Side-chain replacements in a nanobody against an FCD domain-containing protein

The target was an FCD domain-containing protein from Alphaproteobacteria.

Target sequence: MTWRDDLDALQFVAKNHGNCLVHRRAFRALLQKPPLQRDCEAFFQEHREAFEAAASAKIDAKTIADGVNFHLNSRQIRASLEEMGAGSRSQFVE

Starting nanobody, numbered sequentially along the chain: EVQLVESGGGLVQPGGSLRLSCAASGFLLTIYSTSWVRQAPGKGLEWIGTISVLGTTEYNPSLKSLVTISRDNSKNTLYLQMNSLRAEDTATYYCAAERRHRRGGVLEVTSYWGQGTTVTVSS

Computed backbone of the complex, before any changes:
Amino acid sequence: MTWRDDLDALQFVAKNHGNCLVHRRAFRALLQKPPLQRDCEAFFQEHREAFEAAASAKIDAKTIADGVNFHLNSRQIRASLEEMGAGSRSQFVE
Amino acid sequence: EVQLVESGGGLVQPGGSLRLSCAASGFLLTIYSTSWVRQAPGKGLEWIGTISVLGTTEYNPSLKSLVTISRDNSKNTLYLQMNSLRAEDTATYYCAAERRHRRGGVLEVTSYWGQGTTVTVSS
């Protein structure tokens, strides 16, 4: 993944081989605090699967063509996080 | 640089209440799933509860009515409120963050721990 200073956004390659963009303001909504670039990158790395699943779901729902760029908003990412969290408990659960 | 530091432990009488704090530095708490866990003397670890990155809480069913987990994002601090304390609640209380590592397509979850704060419930 790459940070785009010109777009103030995180960029990663999605399954359609296009670039998925996530703006800093989407991370701000998710983190509920103004994030630094490094906070956005750490959040993506921690939750990469949720971002990739959200991107894949949008590609499928919108029939986004191969190589076409698109963005994710905080609602799309939050929905993916909720779905993955609902399927797994913390490793501390006994 | 990356630290979790628990505080607020001490001696409390049965029936009392206590609020523990876990201050994080070097990272934002909202990035990770974070938990409270305790260990009574001579016992294993007991999970108290977890707050998700989205702010949703889940509790050990046996403790649910006695504890509340909250997070103050502006202070980067996790809290555990405990009420109606009993002698069996005597323990060292830890906060922990779960970090994910993706190696060869395998998801591994590891825990990053604070040093703990000791709570003693005694009349």
């Amino acid at each position: 993944m790459t940070w785009r200073d010109d777009l103030d956004a995180l960029q990663f390659v999605a399954k359609n081989h296009g670039n998925c963009l996530v703006h800093r303001r989407a991370f701000r909504a998710l983190l509920q605090k103004p994030p630094l670039q490094r906070d956005c990158e750490a959040f993506f790395q921690e939750h990469r699967e949720a971002f990739e699943a959200a991107a894949s779901a949008k590609i499928d729902a919108k029939t986004i063509a191969d190589g076409v760029n698109f963005h994710l908003n905080s609602r799309q990412i939050r929905a993916s996080l909720e779905e993955m969290g609902a399927g797994s408990r913390s490793q501390f659960v006994e | 640089e990356v630290q979790l530091v628990e505080s607020g432990g001490g001696l409390v009488q049965p029936g009392g209440s206590l609020r523990l704090s876990c201050a994080a530095s070097g990272f934002l708490l909202t990035i990770y799933s974070t938990s409270w866990v305790r260990q009574a003397p001579g016992k294993g670890l007991e999970w108290i509860g977890t707050i998700s990155v989205l702010g949703t809480t889940e509790y050990n069913p046996s403790l649910k009515s006695l504890v509340t987990i909250s997070r103050d994002n502006s202070k980067n601090t996790l809290y555990l409120q405990m009420n109606s304390l009993r002698a069996e609640d005597t323990a060292t209380y830890y906060c922990a963050a779960e970090r994910r590592h993706r190696r060869g397509g395998v998801l591994e979850v590891t825990s990053y721990w604070g040093q703990g704060t000791t709570v003693t419930v005694s009349s």

All structures and binding outcomes were computed, and none was checked by experiment.

The first step, L28T, replaced a CDR1 leucine that rested against target K33 and D39. Following this replacement, the predicted complex was far less stable. No reliable pose emerged, possibly because the shorter, more polar threonine could not cover the nonpolar stems of those charged side chains.

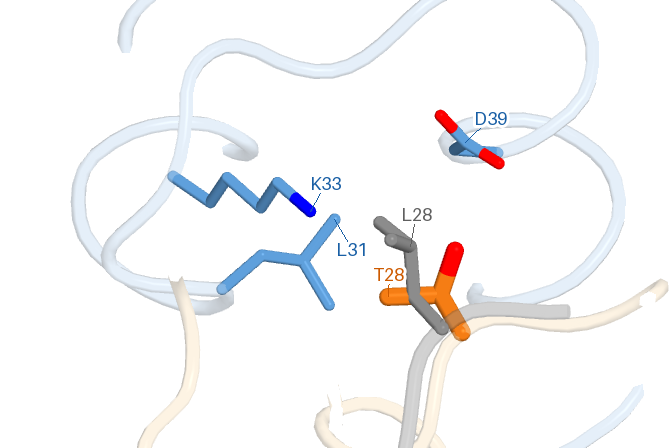
L28T overlaid on the earlier pose near target L31, K33 and D39, with the old side chain gray, the new one orange and target residues blue. Here and below, any dashes link polar atoms that lie close in one sampled model; the text goes by what most predictions agree on, which may be fewer bonds.

The next step combined Y32W in CDR1 with R99H in CDR3. Y32 lay against target E46, which R99 only grazed. For this pair, binding was expected to fall sharply. The binder could not be placed with confidence, and the effects of the two replacements could not be separated.

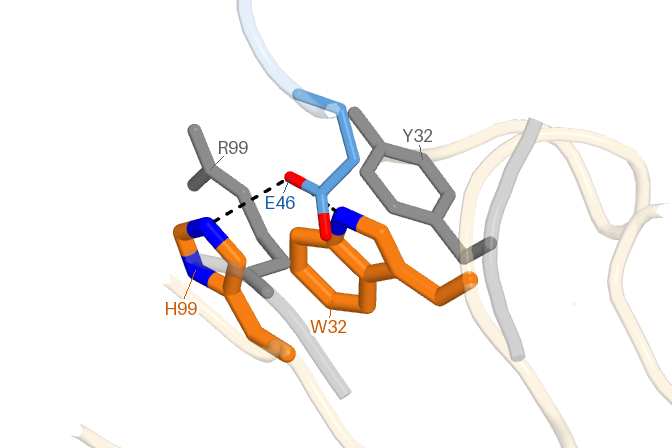
Y32W and R99H beside target E46.

V53H changed a CDR2 valine that contacted target H47. With histidine there, the binder was predicted to bind far worse. Its pose was uncertain, but a polar ring may have needed more room than the target helix allowed.

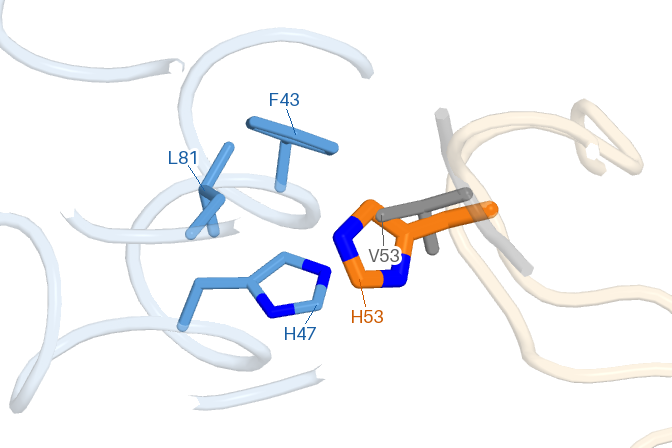
V53H with target F43, H47 and L81.

T50S removed a methyl group from a CDR2 threonine lying against target S90. The modelled complex was about as stable as before, and T50 was retained. Serine only brushed S90, and binder S111 lost contact with target F92, suggesting that neither contact contributed much.

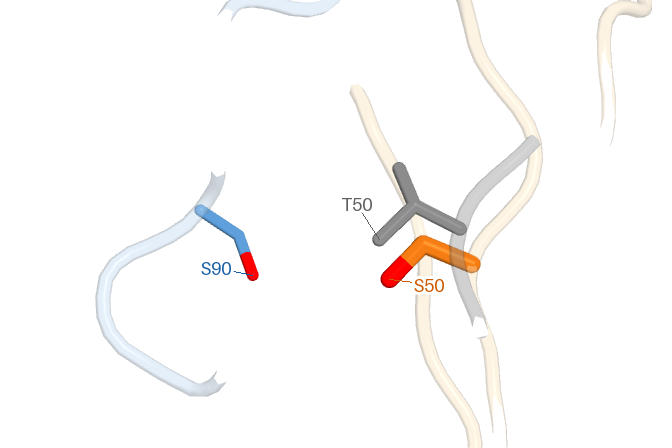
T50S next to target S90.

L28K put a positive charge where leucine had met target K33 and D39. Binding was expected to fall, and no dependable pose was found. Lysine could in principle pair with D39, but repulsion from K33 and the loss of a branched nonpolar side chain may have outweighed that attraction.

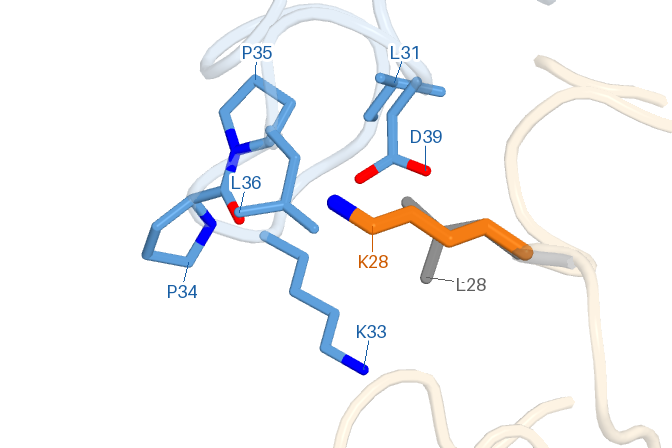
L28K superimposed on the earlier pose near target L31, K33, P35 and D39.

L28F and L54F together made two leucines aromatic, the first beside target K33 and D39 and the second, in CDR2, against target L81 and E82. The variant was predicted to bind far worse. Its placement was unresolved, and either ring could have crowded the interface.

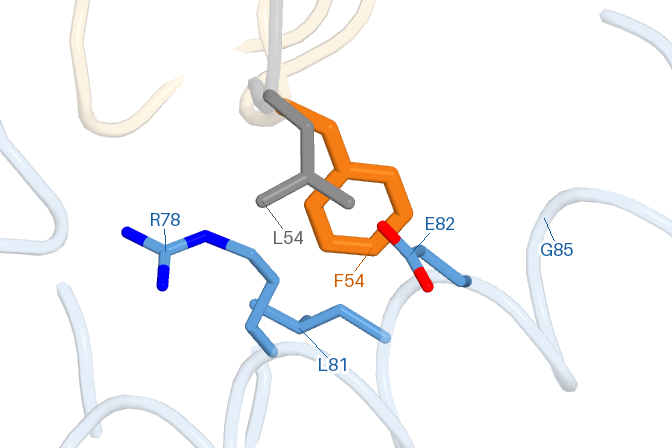
L54F overlaid on the earlier pose near target R78, L81 and E82.

E98D and R102S shortened two CDR3 side chains. E98 had lain along target S90, Q91 and F92, hydrogen bonding to S90 and the Q91 backbone. R102 had touched target R48 and bonded to the backbone of Q45 and E46. The computed stability was about unchanged, and the pair was not kept. D98 only skimmed target E46, S90 and F92, S102 made no lasting contact, and binder S35 and A96 lost contact with F92. The contacts did not explain why these losses cost so little.

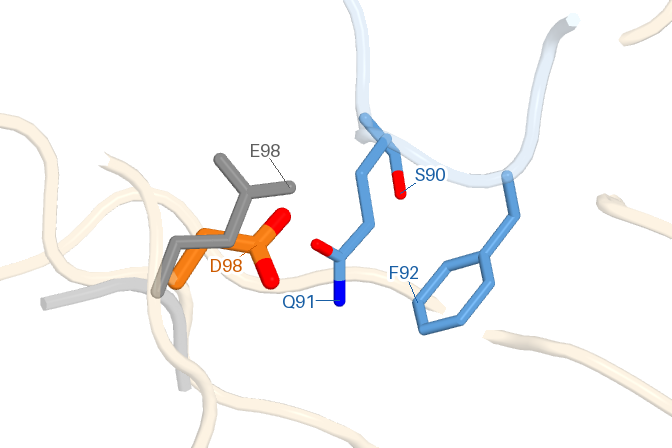
E98D beside target S90, Q91 and F92.

L28F was then made alone, at the leucine touching target K33 and D39. Binding was expected to fall steeply, and no reliable pose was obtained. This replacement was therefore damaging without L54F, perhaps because a broad, rigid ring fitted the site poorly despite being hydrophobic.

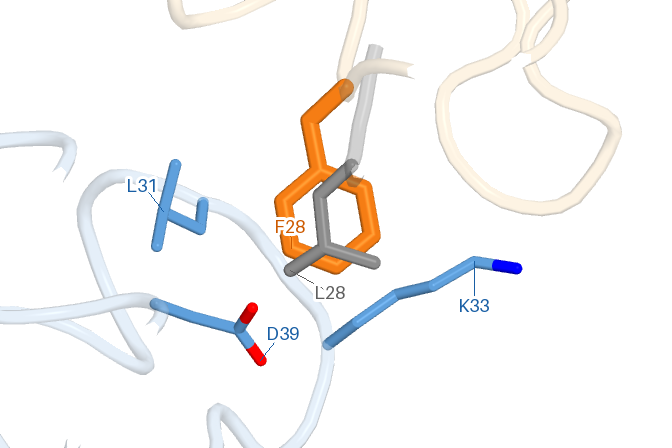
L28F with target L31, K33 and D39.

L54Y replaced the leucine resting on target L81 and E82. With tyrosine, the binder was predicted to bind far worse. The new contacts could not be established, though the longer, hydroxyl-bearing ring may have been too bulky for this helical surface.

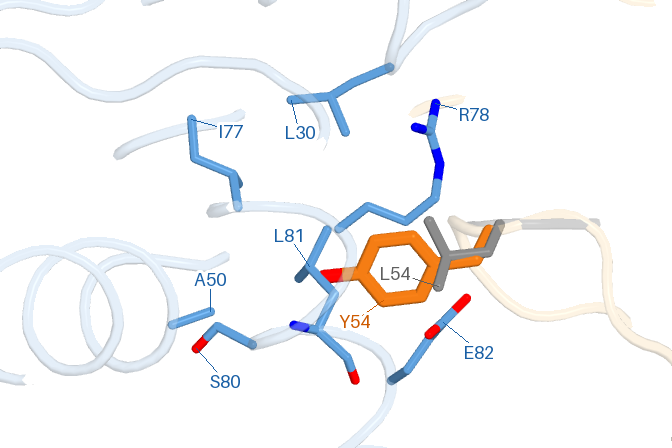
L54Y superimposed on the earlier pose near target I77, R78, L81 and E82.

T30S altered a CDR1 threonine that lay against target L31 and hydrogen bonded to its backbone. Following the replacement, the predicted complex was far less stable and had no well-defined pose. Serine kept the hydroxyl, so the threonine methyl group probably supplied packing or helped orient the hydrogen bond.

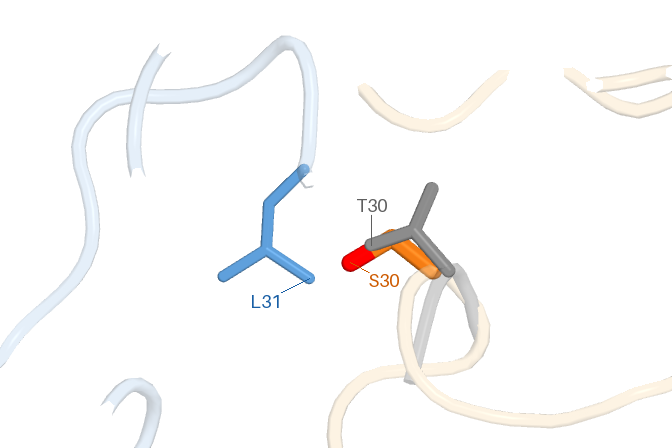
T30S overlaid on the earlier pose beside target L31.

I31T changed a CDR1 isoleucine that sat against target D39, A42, F43 and E46, with its backbone hydrogen bonded to target H47. Binding was expected to drop sharply. No trustworthy pose remained, and a smaller, polar side chain was probably a poor cover for the hydrophobic patch at A42 and F43.

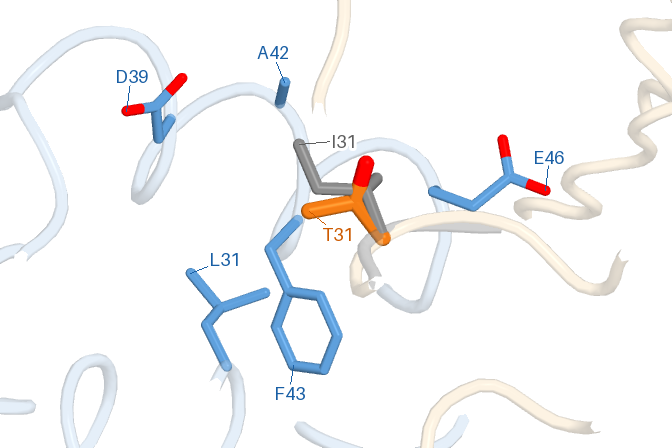
I31T superimposed on the earlier pose near target D39, A42, F43 and E46.

L28I and R99G were made together, again in the starting sequence. L28 had contacted target K33 and D39, while R99 had scarcely reached target E46. The variant was predicted to bind better and became the working design. I28 kept the leucine's contacts and added target L31 and P35, and G99 remained marginal at E46. Binder N73 gained packing against target Q32, while binder R100 and S111 lost theirs against E46 and F92, respectively. Isoleucine may have fitted the site more closely, but removing the arginine could also have helped.

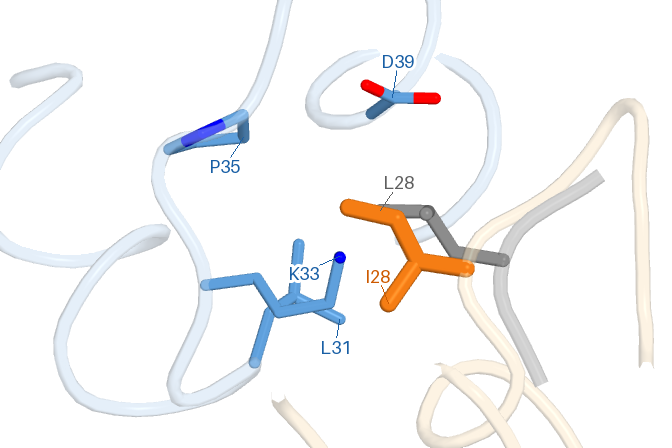
L28I among target L31, K33, P35 and D39.

V53L lengthened the valine that now contacted target F43 and H47. The modelled complex was far less stable, and its geometry was uncertain. Since nonpolar leucine fared as histidine had, limited space seemed a likelier explanation than polarity.

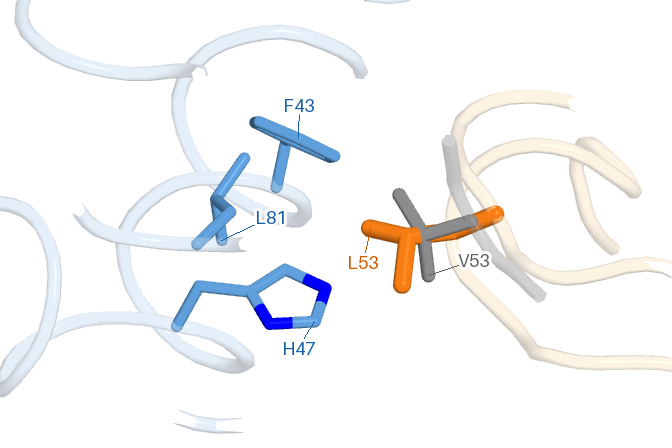
V53L with target F43, H47 and L81.

V53P replaced the same valine, beside target F43 and H47, with proline. Binding was expected to rise, and P53 entered the working design. Proline touched both residues only lightly, so added contact did not explain the gain. Its compact ring may have steadied CDR2 without crowding the target.

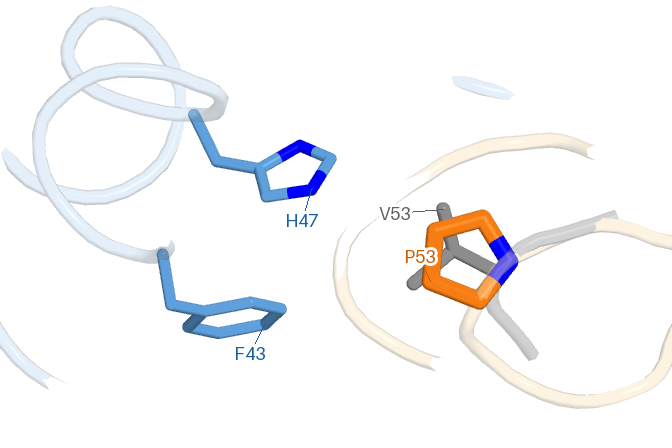
V53P beside target F43 and H47.

G99T added a side chain where glycine had hardly touched target E46. The binder was predicted to bind better, and T99 was carried forward. Contact with E46 stayed slight, and binder R100 lost a hydrogen bond to the target R89 backbone. The contacts did not account for the gain, although threonine may have made CDR3 less flexible.

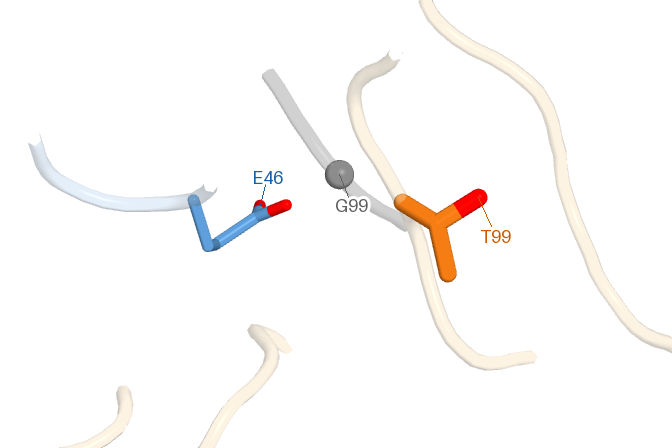
G99T near target E46.

L54I moved the branch point of the leucine lying against target R78, L81 and E82. The predicted complex was about equally stable, so L54 stayed. Isoleucine kept L81 and E82 but lost R78, suggesting that an aliphatic side chain of this size was sufficient.

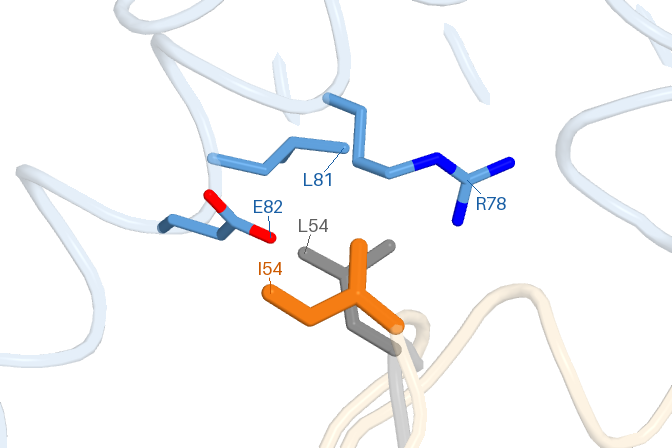
L54I with target R78, L81 and E82.

V109P replaced a CDR3 valine that only grazed target Q91. For this replacement, binding was expected to rise, and P109 joined the working design. Proline likewise made little contact with Q91. However, binder T50 gained a hydrogen bond to target S90, and binder R100 gained one to the target E46 backbone as well as a salt bridge with E49. Proline probably acted indirectly, by favoring a loop shape that positioned other residues well.

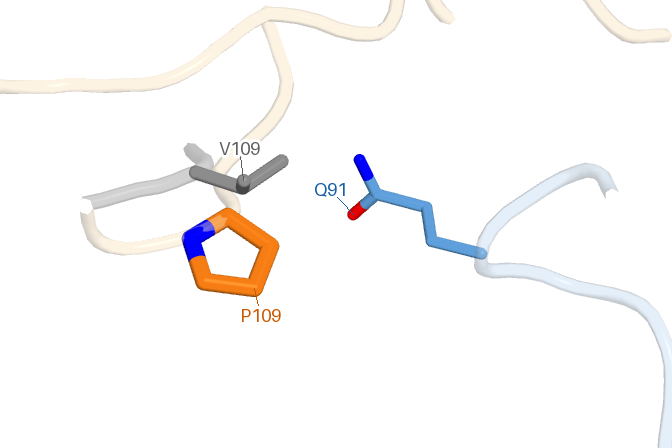
V109P near target Q91.

S111W put tryptophan in place of a CDR3 serine that hydrogen bonded to target Q91. The binder was predicted to bind far worse, and S111 was retained. Tryptophan lay against target Q91 and F92, but the serine's bond was gone, binder T50 lost both its packing and its bond with target S90, and binder E98 also lost its bond to S90. The large ring may have displaced this target loop.

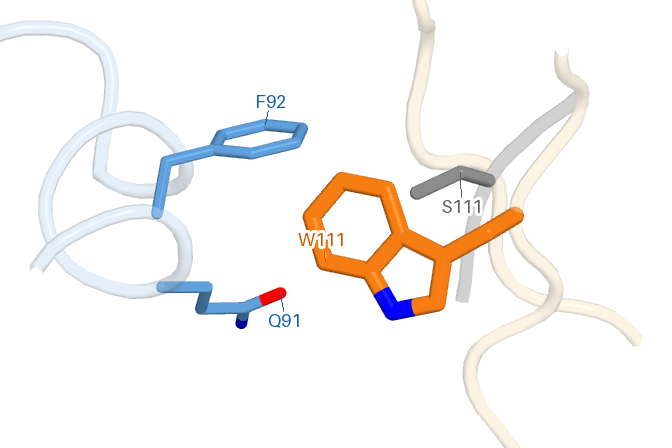
S111W beside target Q91 and F92.

The best design carried L28I, V53P, R99T (by way of glycine) and V109P. It was predicted to bind far better than the starting nanobody, with a confidently modelled interface.

Final sequence: EVQLVESGGGLVQPGGSLRLSCAASGFILTIYSTSWVRQAPGKGLEWIGTISPLGTTEYNPSLKSLVTISRDNSKNTLYLQMNSLRAEDTATYYCAAETRHRRGGVLEPTSYWGQGTTVTVSS

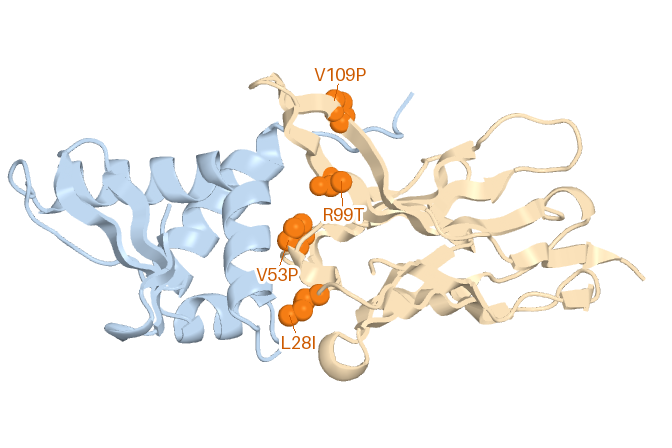
The final complex, with the target pale blue, the binder pale orange and side chains that differ from the start as orange spheres.

Overall, the predictions favored a closely fitting CDR1. This meant a branched aliphatic residue at binder position 28, with isoleucine reaching target L31, K33, P35 and D39, threonine at 30 against target L31, and isoleucine at 31 over target A42 and F43. In CDR2, they favored a compact residue at 53, preferably proline, and leucine or isoleucine at 54 against target L81 and E82.

In CDR3, the predictions favored threonine over glycine at 99 and proline over valine at 109, probably for loop shape. In the final model, binder T99 hydrogen bonded to target E46, and the positive R100 paired with target E46 and E49. Target F92 rested against binder S35, V37, W47, A96, E98 and W113, and target R89 paired with binder E58, although most of these binder positions were never varied. Small polar residues at binder positions 50 and 111 suited target S90 and Q91.

Predicted binding tolerated T50S and the joint shortening of E98 and R102. The binder changes it disfavored were threonine, lysine or phenylalanine at 28, serine at 30, threonine at 31, the Y32W and R99H pair, and added bulk at 53, 54 or 111.